Engineer: A lone tyrosine sits among the hydrophobic and acidic helix residues of this site. The target is a DUF86 domain-containing protein from Chloroflexota, and the binder is a nanobody.

Target sequence: MSKKSPADYLRDLLQELDDIATFTSEGKPGFFTDAKTRKAVIRSYEVIGEIAKRLPDNLRNANPQVDWRKLIGFRDFLAHHYEEVILEFIWDAVDDLPALRATITKMLDDLVVGE

Starting nanobody: QVQLQESGGGLVQAGGSLRLSCTTSGFTESKYAVSWFRQAPGEEREFVGEISWRNGETRYADSVKGRFTISRDNAKNTFYLQMNSLKTEDTAVYYCARGKYRPFLPSTEETADPWGQGTQVTVSS

Analyst: Every structure and outcome here is a model's prediction, with no experiment behind it. Numbering runs sequentially along each chain and follows no antibody scheme. Each variant is compared with the parent, the best design so far.

Engineer: What does R59N do in the binder's CDR2?

Analyst: R59 lies against the target's D67 and forms a salt bridge with it. The predicted effect is strongly negative, and the variant has no reliable pose. Asparagine is shorter and neutral, so it probably cannot replace that charge pair.

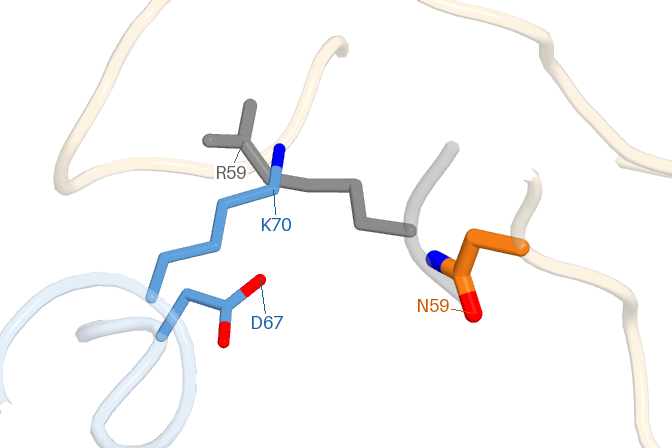
R59N near the target's D67 and K70, with the old side chain gray, the new one orange and target residues blue. Dashes in these pictures mark polar contacts in a single prediction; the text follows the consensus of the predictions, so the two can differ.

Engineer: What about R54S with R102K?

Analyst: R54 in CDR2 pairs with the target's D92, while R102 in CDR3 rests against its D96. Together the substitutions have a large negative predicted effect. No dependable pose emerges. Serine cannot keep the salt bridge, which is a plausible cause, but neither substitution is isolated.

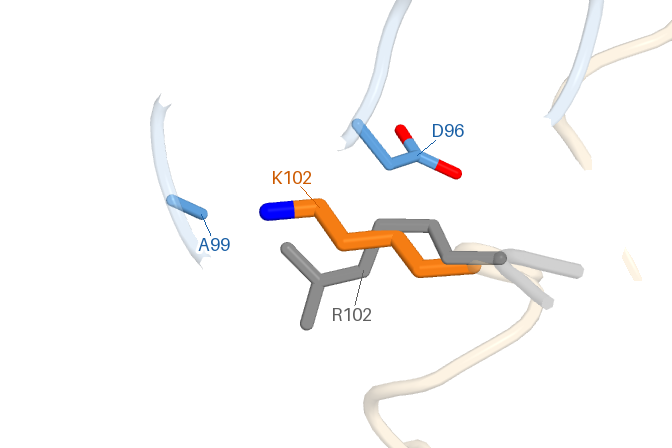
R102K beside the target's D96 and A99.

Engineer: And R102Y alone, at that same contact with the target's D96?

Analyst: The predicted effect is negative. Tyrosine still meets D96, and the binder's K31 and P103 gain contacts, but CDR2 loses contacts with the target's F77 and F89 and a hydrogen bond to its K70. The binder's R59 also ends up near the like-charged K70. The loops may be settling less favorably.

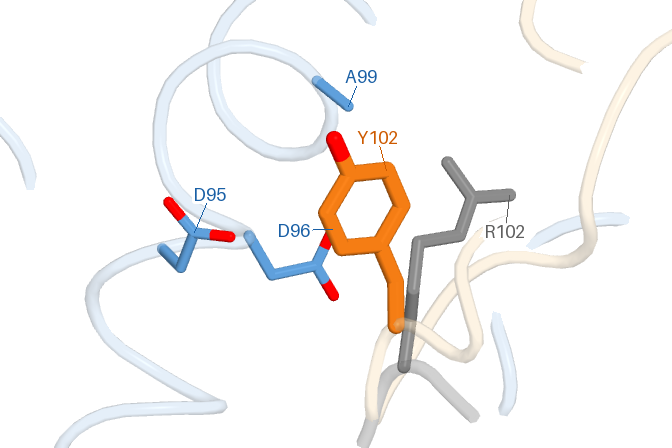
R102Y with the target's D95, D96 and A99.

Engineer: How does P103V fare?

Analyst: This CDR3 proline sits against the target's D92 and A93. Here the predicted effect is positive, and the variant becomes the parent. Valine keeps both contacts, reaches the target's F74 and makes a backbone hydrogen bond to its D96. Unlike proline, valine has a backbone NH to donate, which likely helps alongside the added hydrophobic contact.

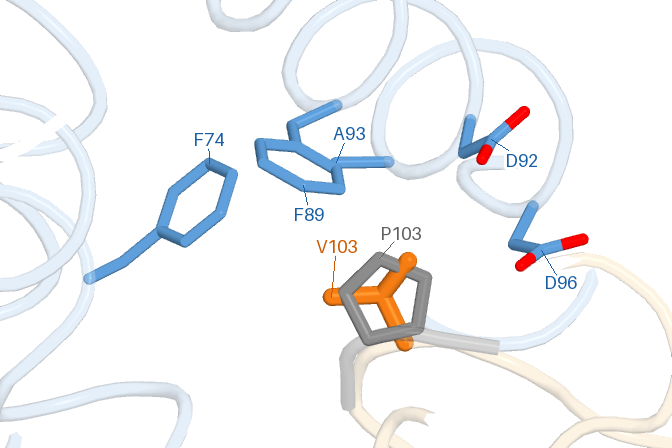
P103V among the target's F74, F89, D92, A93 and D96.

Engineer: With valine in place, what happens with R54Y?

Analyst: It replaces the arginine paired with the target's D92, and its predicted effect is negative. Tyrosine hydrogen-bonds to D92 and leans on the target's F89, but the binder's K31 loses a salt bridge to D96, and its T58 a hydrogen bond to K70. A neutral hydrogen bond seems a poor exchange for the charge pair.

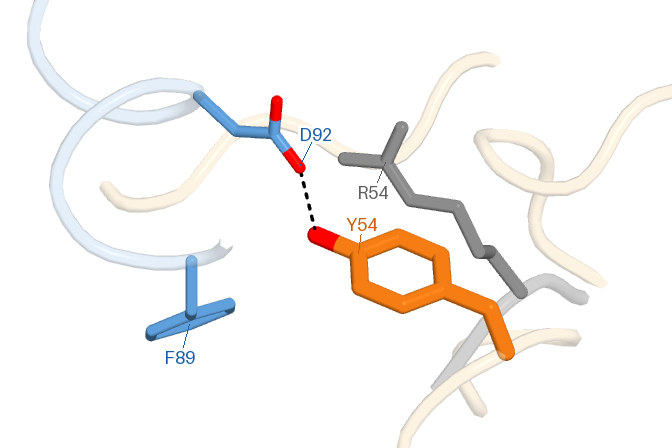
R54Y beside the target's F89 and D92.

Engineer: Suppose K31H, R59H, R102G and L105Y come together.

Analyst: In the parent, K31 of CDR1 bridges the target's D95 and D96, R59 pairs with its D67, and R102 touches its D96. L105 nestles among the target's V66, A99, L100 and T103. The predicted effect is negative by a wide margin. H31 and G102 only graze the target, while H59 hydrogen-bonds to D67. Y105 makes new hydrogen bonds, yet the neighboring F104 loses the target's Y45 and L100. Lost salt bridges and crowding by tyrosine could both contribute.

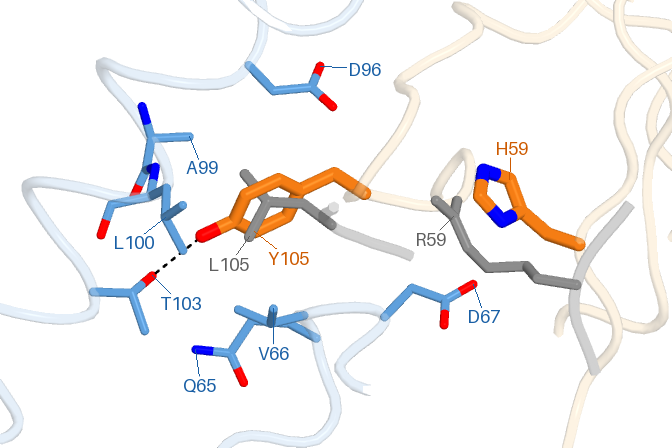
L105Y and R59H with the target's V66, D67, A99, L100 and T103.

Engineer: What of R54Q, E57W, L105Q and P106Y?

Analyst: R54 and L105 have the contacts just described. E57 pairs with the target's K70 and touches its F77, and P106 lies on its V66 and D67. The predicted effect is roughly neutral, so the parent stays. Q54 has no lasting contact, and W57 meets the target's F89. Q105 hydrogen-bonds to the target's A99 backbone and T103, and Y106 to its Q65 backbone and D67. These gains may offset the lost salt bridges.

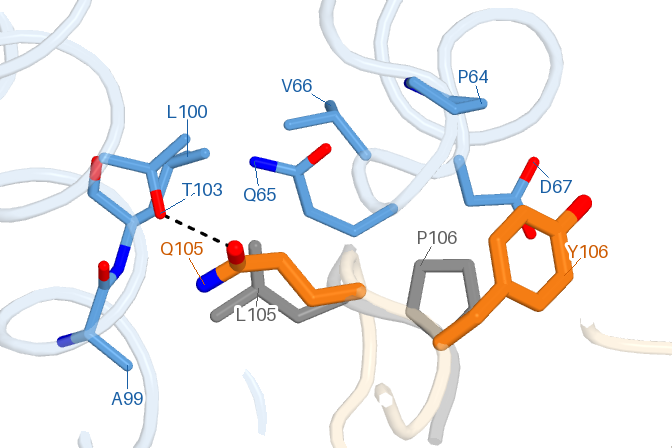
L105Q and P106Y near the target's Q65, V66, D67, A99 and T103.

Engineer: How about K31N, T58Q, F104Q and P106F?

Analyst: Besides the contacts of K31 and P106, this involves T58, whose backbone bonds to the target's K70. F104 sits among the target's Y45, K70, L71, F74, A93 and L100, and bonds backbone to backbone with D67. A strongly negative effect is predicted, with no trustworthy pose. Putting a polar amide in that largely hydrophobic pocket is a natural suspect, though the other substitutions may share the blame.

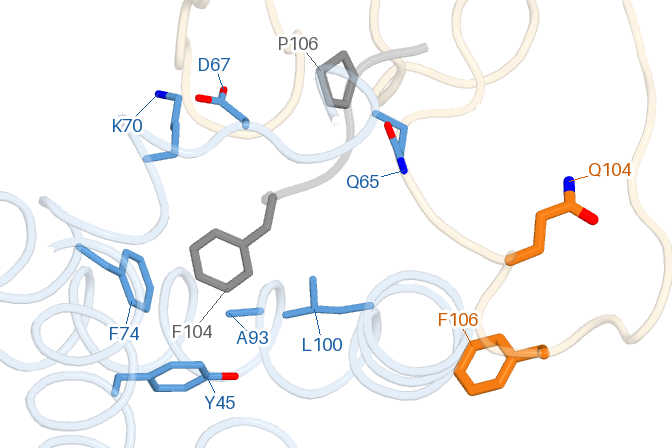
P106F and F104Q, laid onto the parent's pose, with the target's Y45, Q65, D67, F74 and L100.

Engineer: And K31R, N55D, R102Y and V103P?

Analyst: K31 bridges the target's D95 and D96, N55 brushes its F89, and R102 touches its D96. V103 has its hydrophobic contacts and backbone bond. The predicted effect is sharply negative, and the binder cannot be placed with confidence. Y102 and P103 each fare worse in single comparisons, so they probably contribute. The parts played by K31R and N55D are unclear.

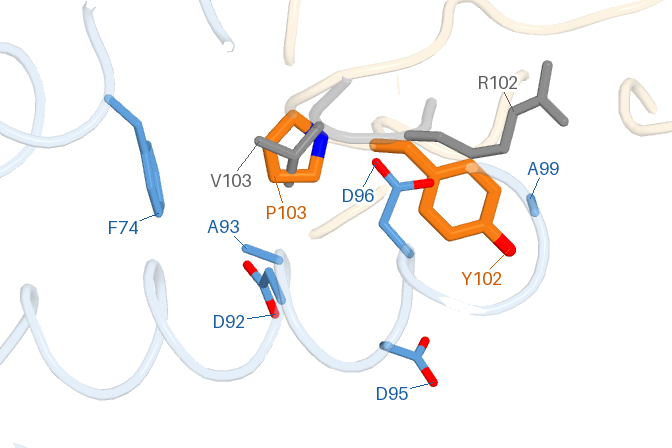
V103P and R102Y with the target's F74, D92, A93 and D96.

Engineer: What if K31R is paired with R102Q?

Analyst: Both old residues contact the target's D96, and K31 also reaches its D95. This pair has a positive predicted effect and is carried forward. R31 lies against the target's D92 and forms salt bridges with D92 and D96, while Q102 still touches D96. Arginine's broad charged group may suit acids one helical turn apart, although the credit belongs to the pair.

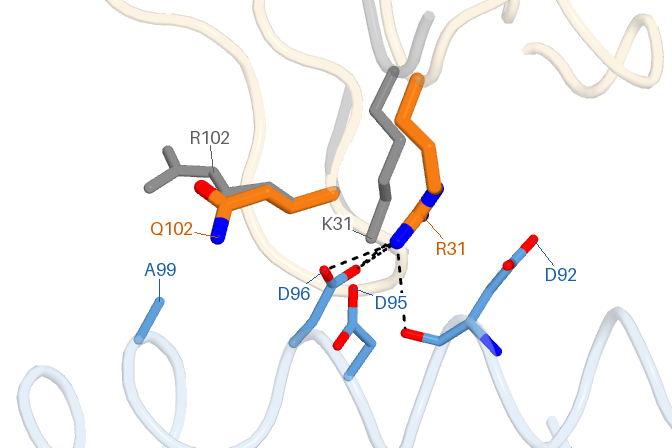
K31R and R102Q beside the target's D92, D95, D96 and A99.

Engineer: What does S30G do next door in CDR1?

Analyst: S30 has no persistent contact with the target. The predicted effect is positive, so G30 joins the parent. Glycine has no such contact either, leaving the gain unexplained by the interface. Extra backbone freedom beside R31 is one possibility.

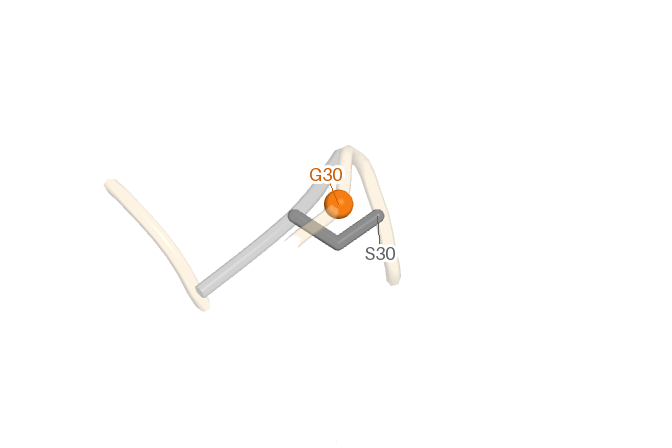
S30G, with no target residue close enough to draw.

Engineer: How do T58E, Q102N, F104Y and P106N fare together?

Analyst: T58 bonds to the target's K70, Q102 touches its D96, F104 fills the pocket, and P106 lies along its Q65 to D67. The predicted effect comes out negative. E58 loses contact, while N102 keeps D96. Y104 hydrogen-bonds to the target's Y45 and A93 backbone but leaves K70 and F74. N106 bonds to the backbone of the target's P64 and Q65. Burying a hydroxyl may cost more than its bonds repay, but no single cause is isolated.

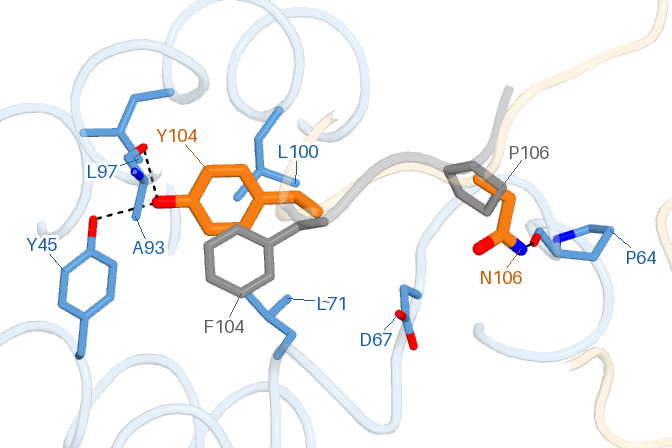
F104Y and P106N with the target's Y45, P64, D67, L71 and A93.

Engineer: What about E109P, further along CDR3?

Analyst: E109 makes no regular contact with the target. The prediction is essentially unchanged, and the parent is kept. Proline also stays clear of the target, and the loss of the binder's N55 contact with F89 appears to matter little.

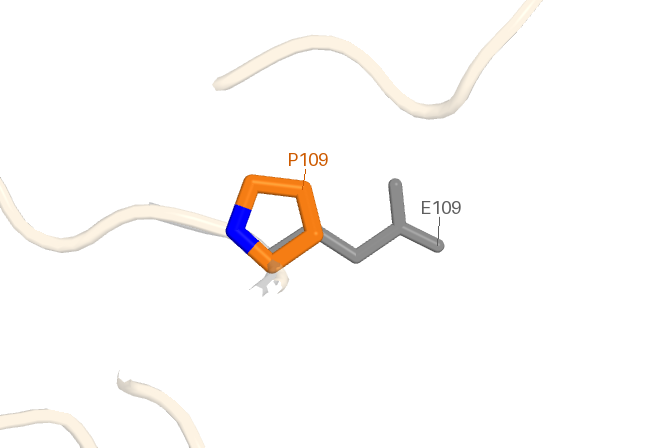
E109P, with no target residue within drawing range.

Engineer: And K100Y with S107A?

Analyst: Neither CDR3 residue holds a steady target contact in the parent. Their replacement has a negative predicted effect. Y100 only skims the target's D96 and A107 stays away, so the contacts offer no clear explanation.

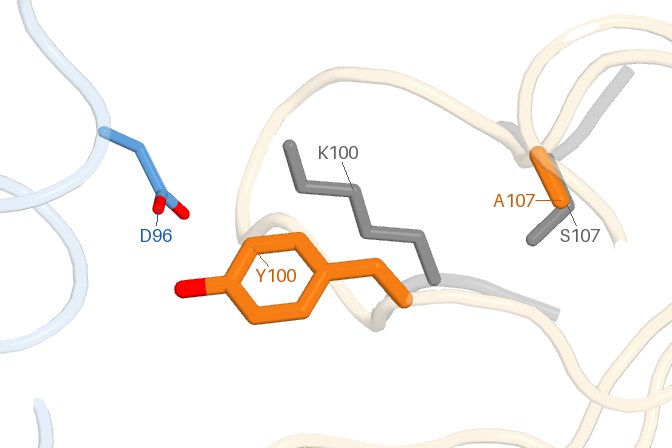
K100Y and S107A with the target's D96.

Engineer: What does K100Y do by itself?

Analyst: Replacing only that noncontacting lysine is about neutral in the prediction, and the parent stands. Y100 makes no lasting contact. This points to S107A, alone or in combination, as the previous variant's problem, perhaps because serine supports the loop's shape.

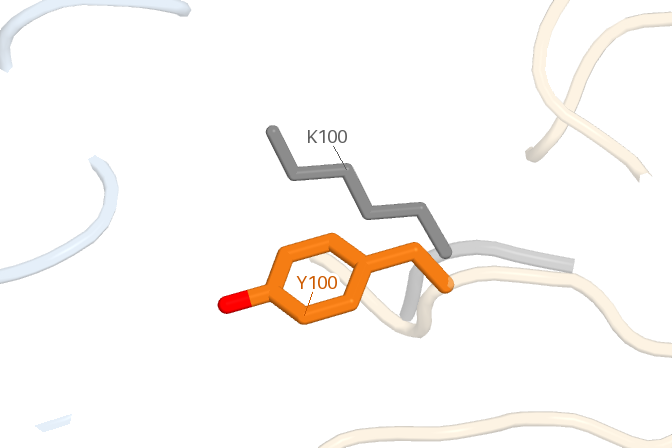
K100Y, with no target residue near enough to show.

Engineer: What happens with G99A, K100Y, Y101W and P106K?

Analyst: G99 and K100 have no stable target contacts, Y101 brushes the target's K70 and D96, and P106 lies along its Q65 to D67. The predicted effect is positive, and all four are kept. K106 touches the target's Q65 and hydrogen-bonds to the backbone of P64 and Q65. The binder's A99 stays clear, while Y100 and W101 only graze D96. Its T58 and K65 lose their contacts with the target's K70 and R69. The new bonds may help, but N106 makes the same ones in a losing variant, so loop shape could matter too.

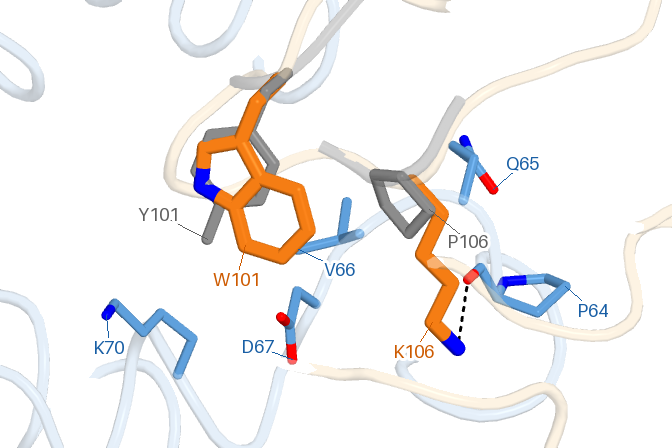
P106K and Y101W near the target's P64, Q65, V66, D67 and K70.

Engineer: Which design is best overall?

Analyst: That variant, which carries S30G, K31R, G99A, K100Y, Y101W, R102Q, P103V and P106K. Relative to the start, the predicted effect is strongly positive, and the interface is modelled with confidence.

Its sequence: QVQLQESGGGLVQAGGSLRLSCTTSGFTEGRYAVSWFRQAPGEEREFVGEISWRNGETRYADSVKGRFTISRDNAKNTFYLQMNSLKTEDTAVYYCARAYWQVFLKSTEETADPWGQGTQVTVSS

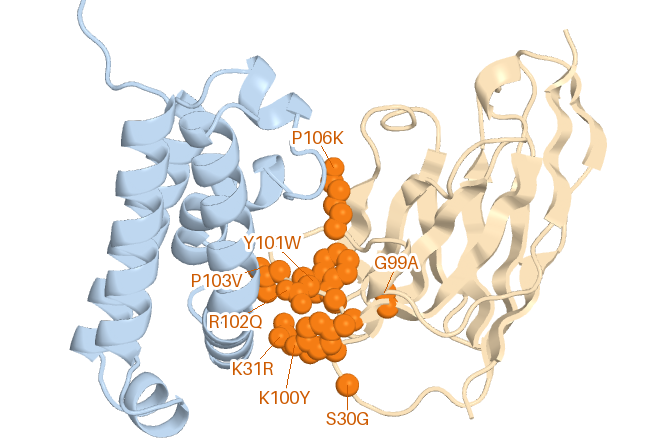
The whole final complex, with the target pale blue, the binder pale orange and side chains that differ from the start as orange spheres.

Engineer: So what does this target want from a binder?

Analyst: The predictions favor a hydrophobic CDR3 tip surrounded by charge pairs. F104 fills the pocket lined by the target's Y45, L71 and F74. Beside it, V103 supplies a small nonpolar side chain and a free backbone NH, and L105 covers the target's V66 and L100. K106 bonds to the backbone of the target's loop, though a need for lysine itself is not established.

Around that core, they favor arginines at binder positions 31, 54 and 59, facing the target's D92, D96 and D67, with E57 opposite its K70. Variants that remove these arginines do worse, apart from a neutral one with new contacts elsewhere. Glycine is favored at binder position 30 despite making no steady contact.

The predictions disfavor proline at binder position 103 and tyrosine at 102. More polar residues at 104 and alanine at 107 also look unfavorable, though that evidence comes from combined substitutions. Extra hydrogen bonds alone do not reliably improve predicted binding.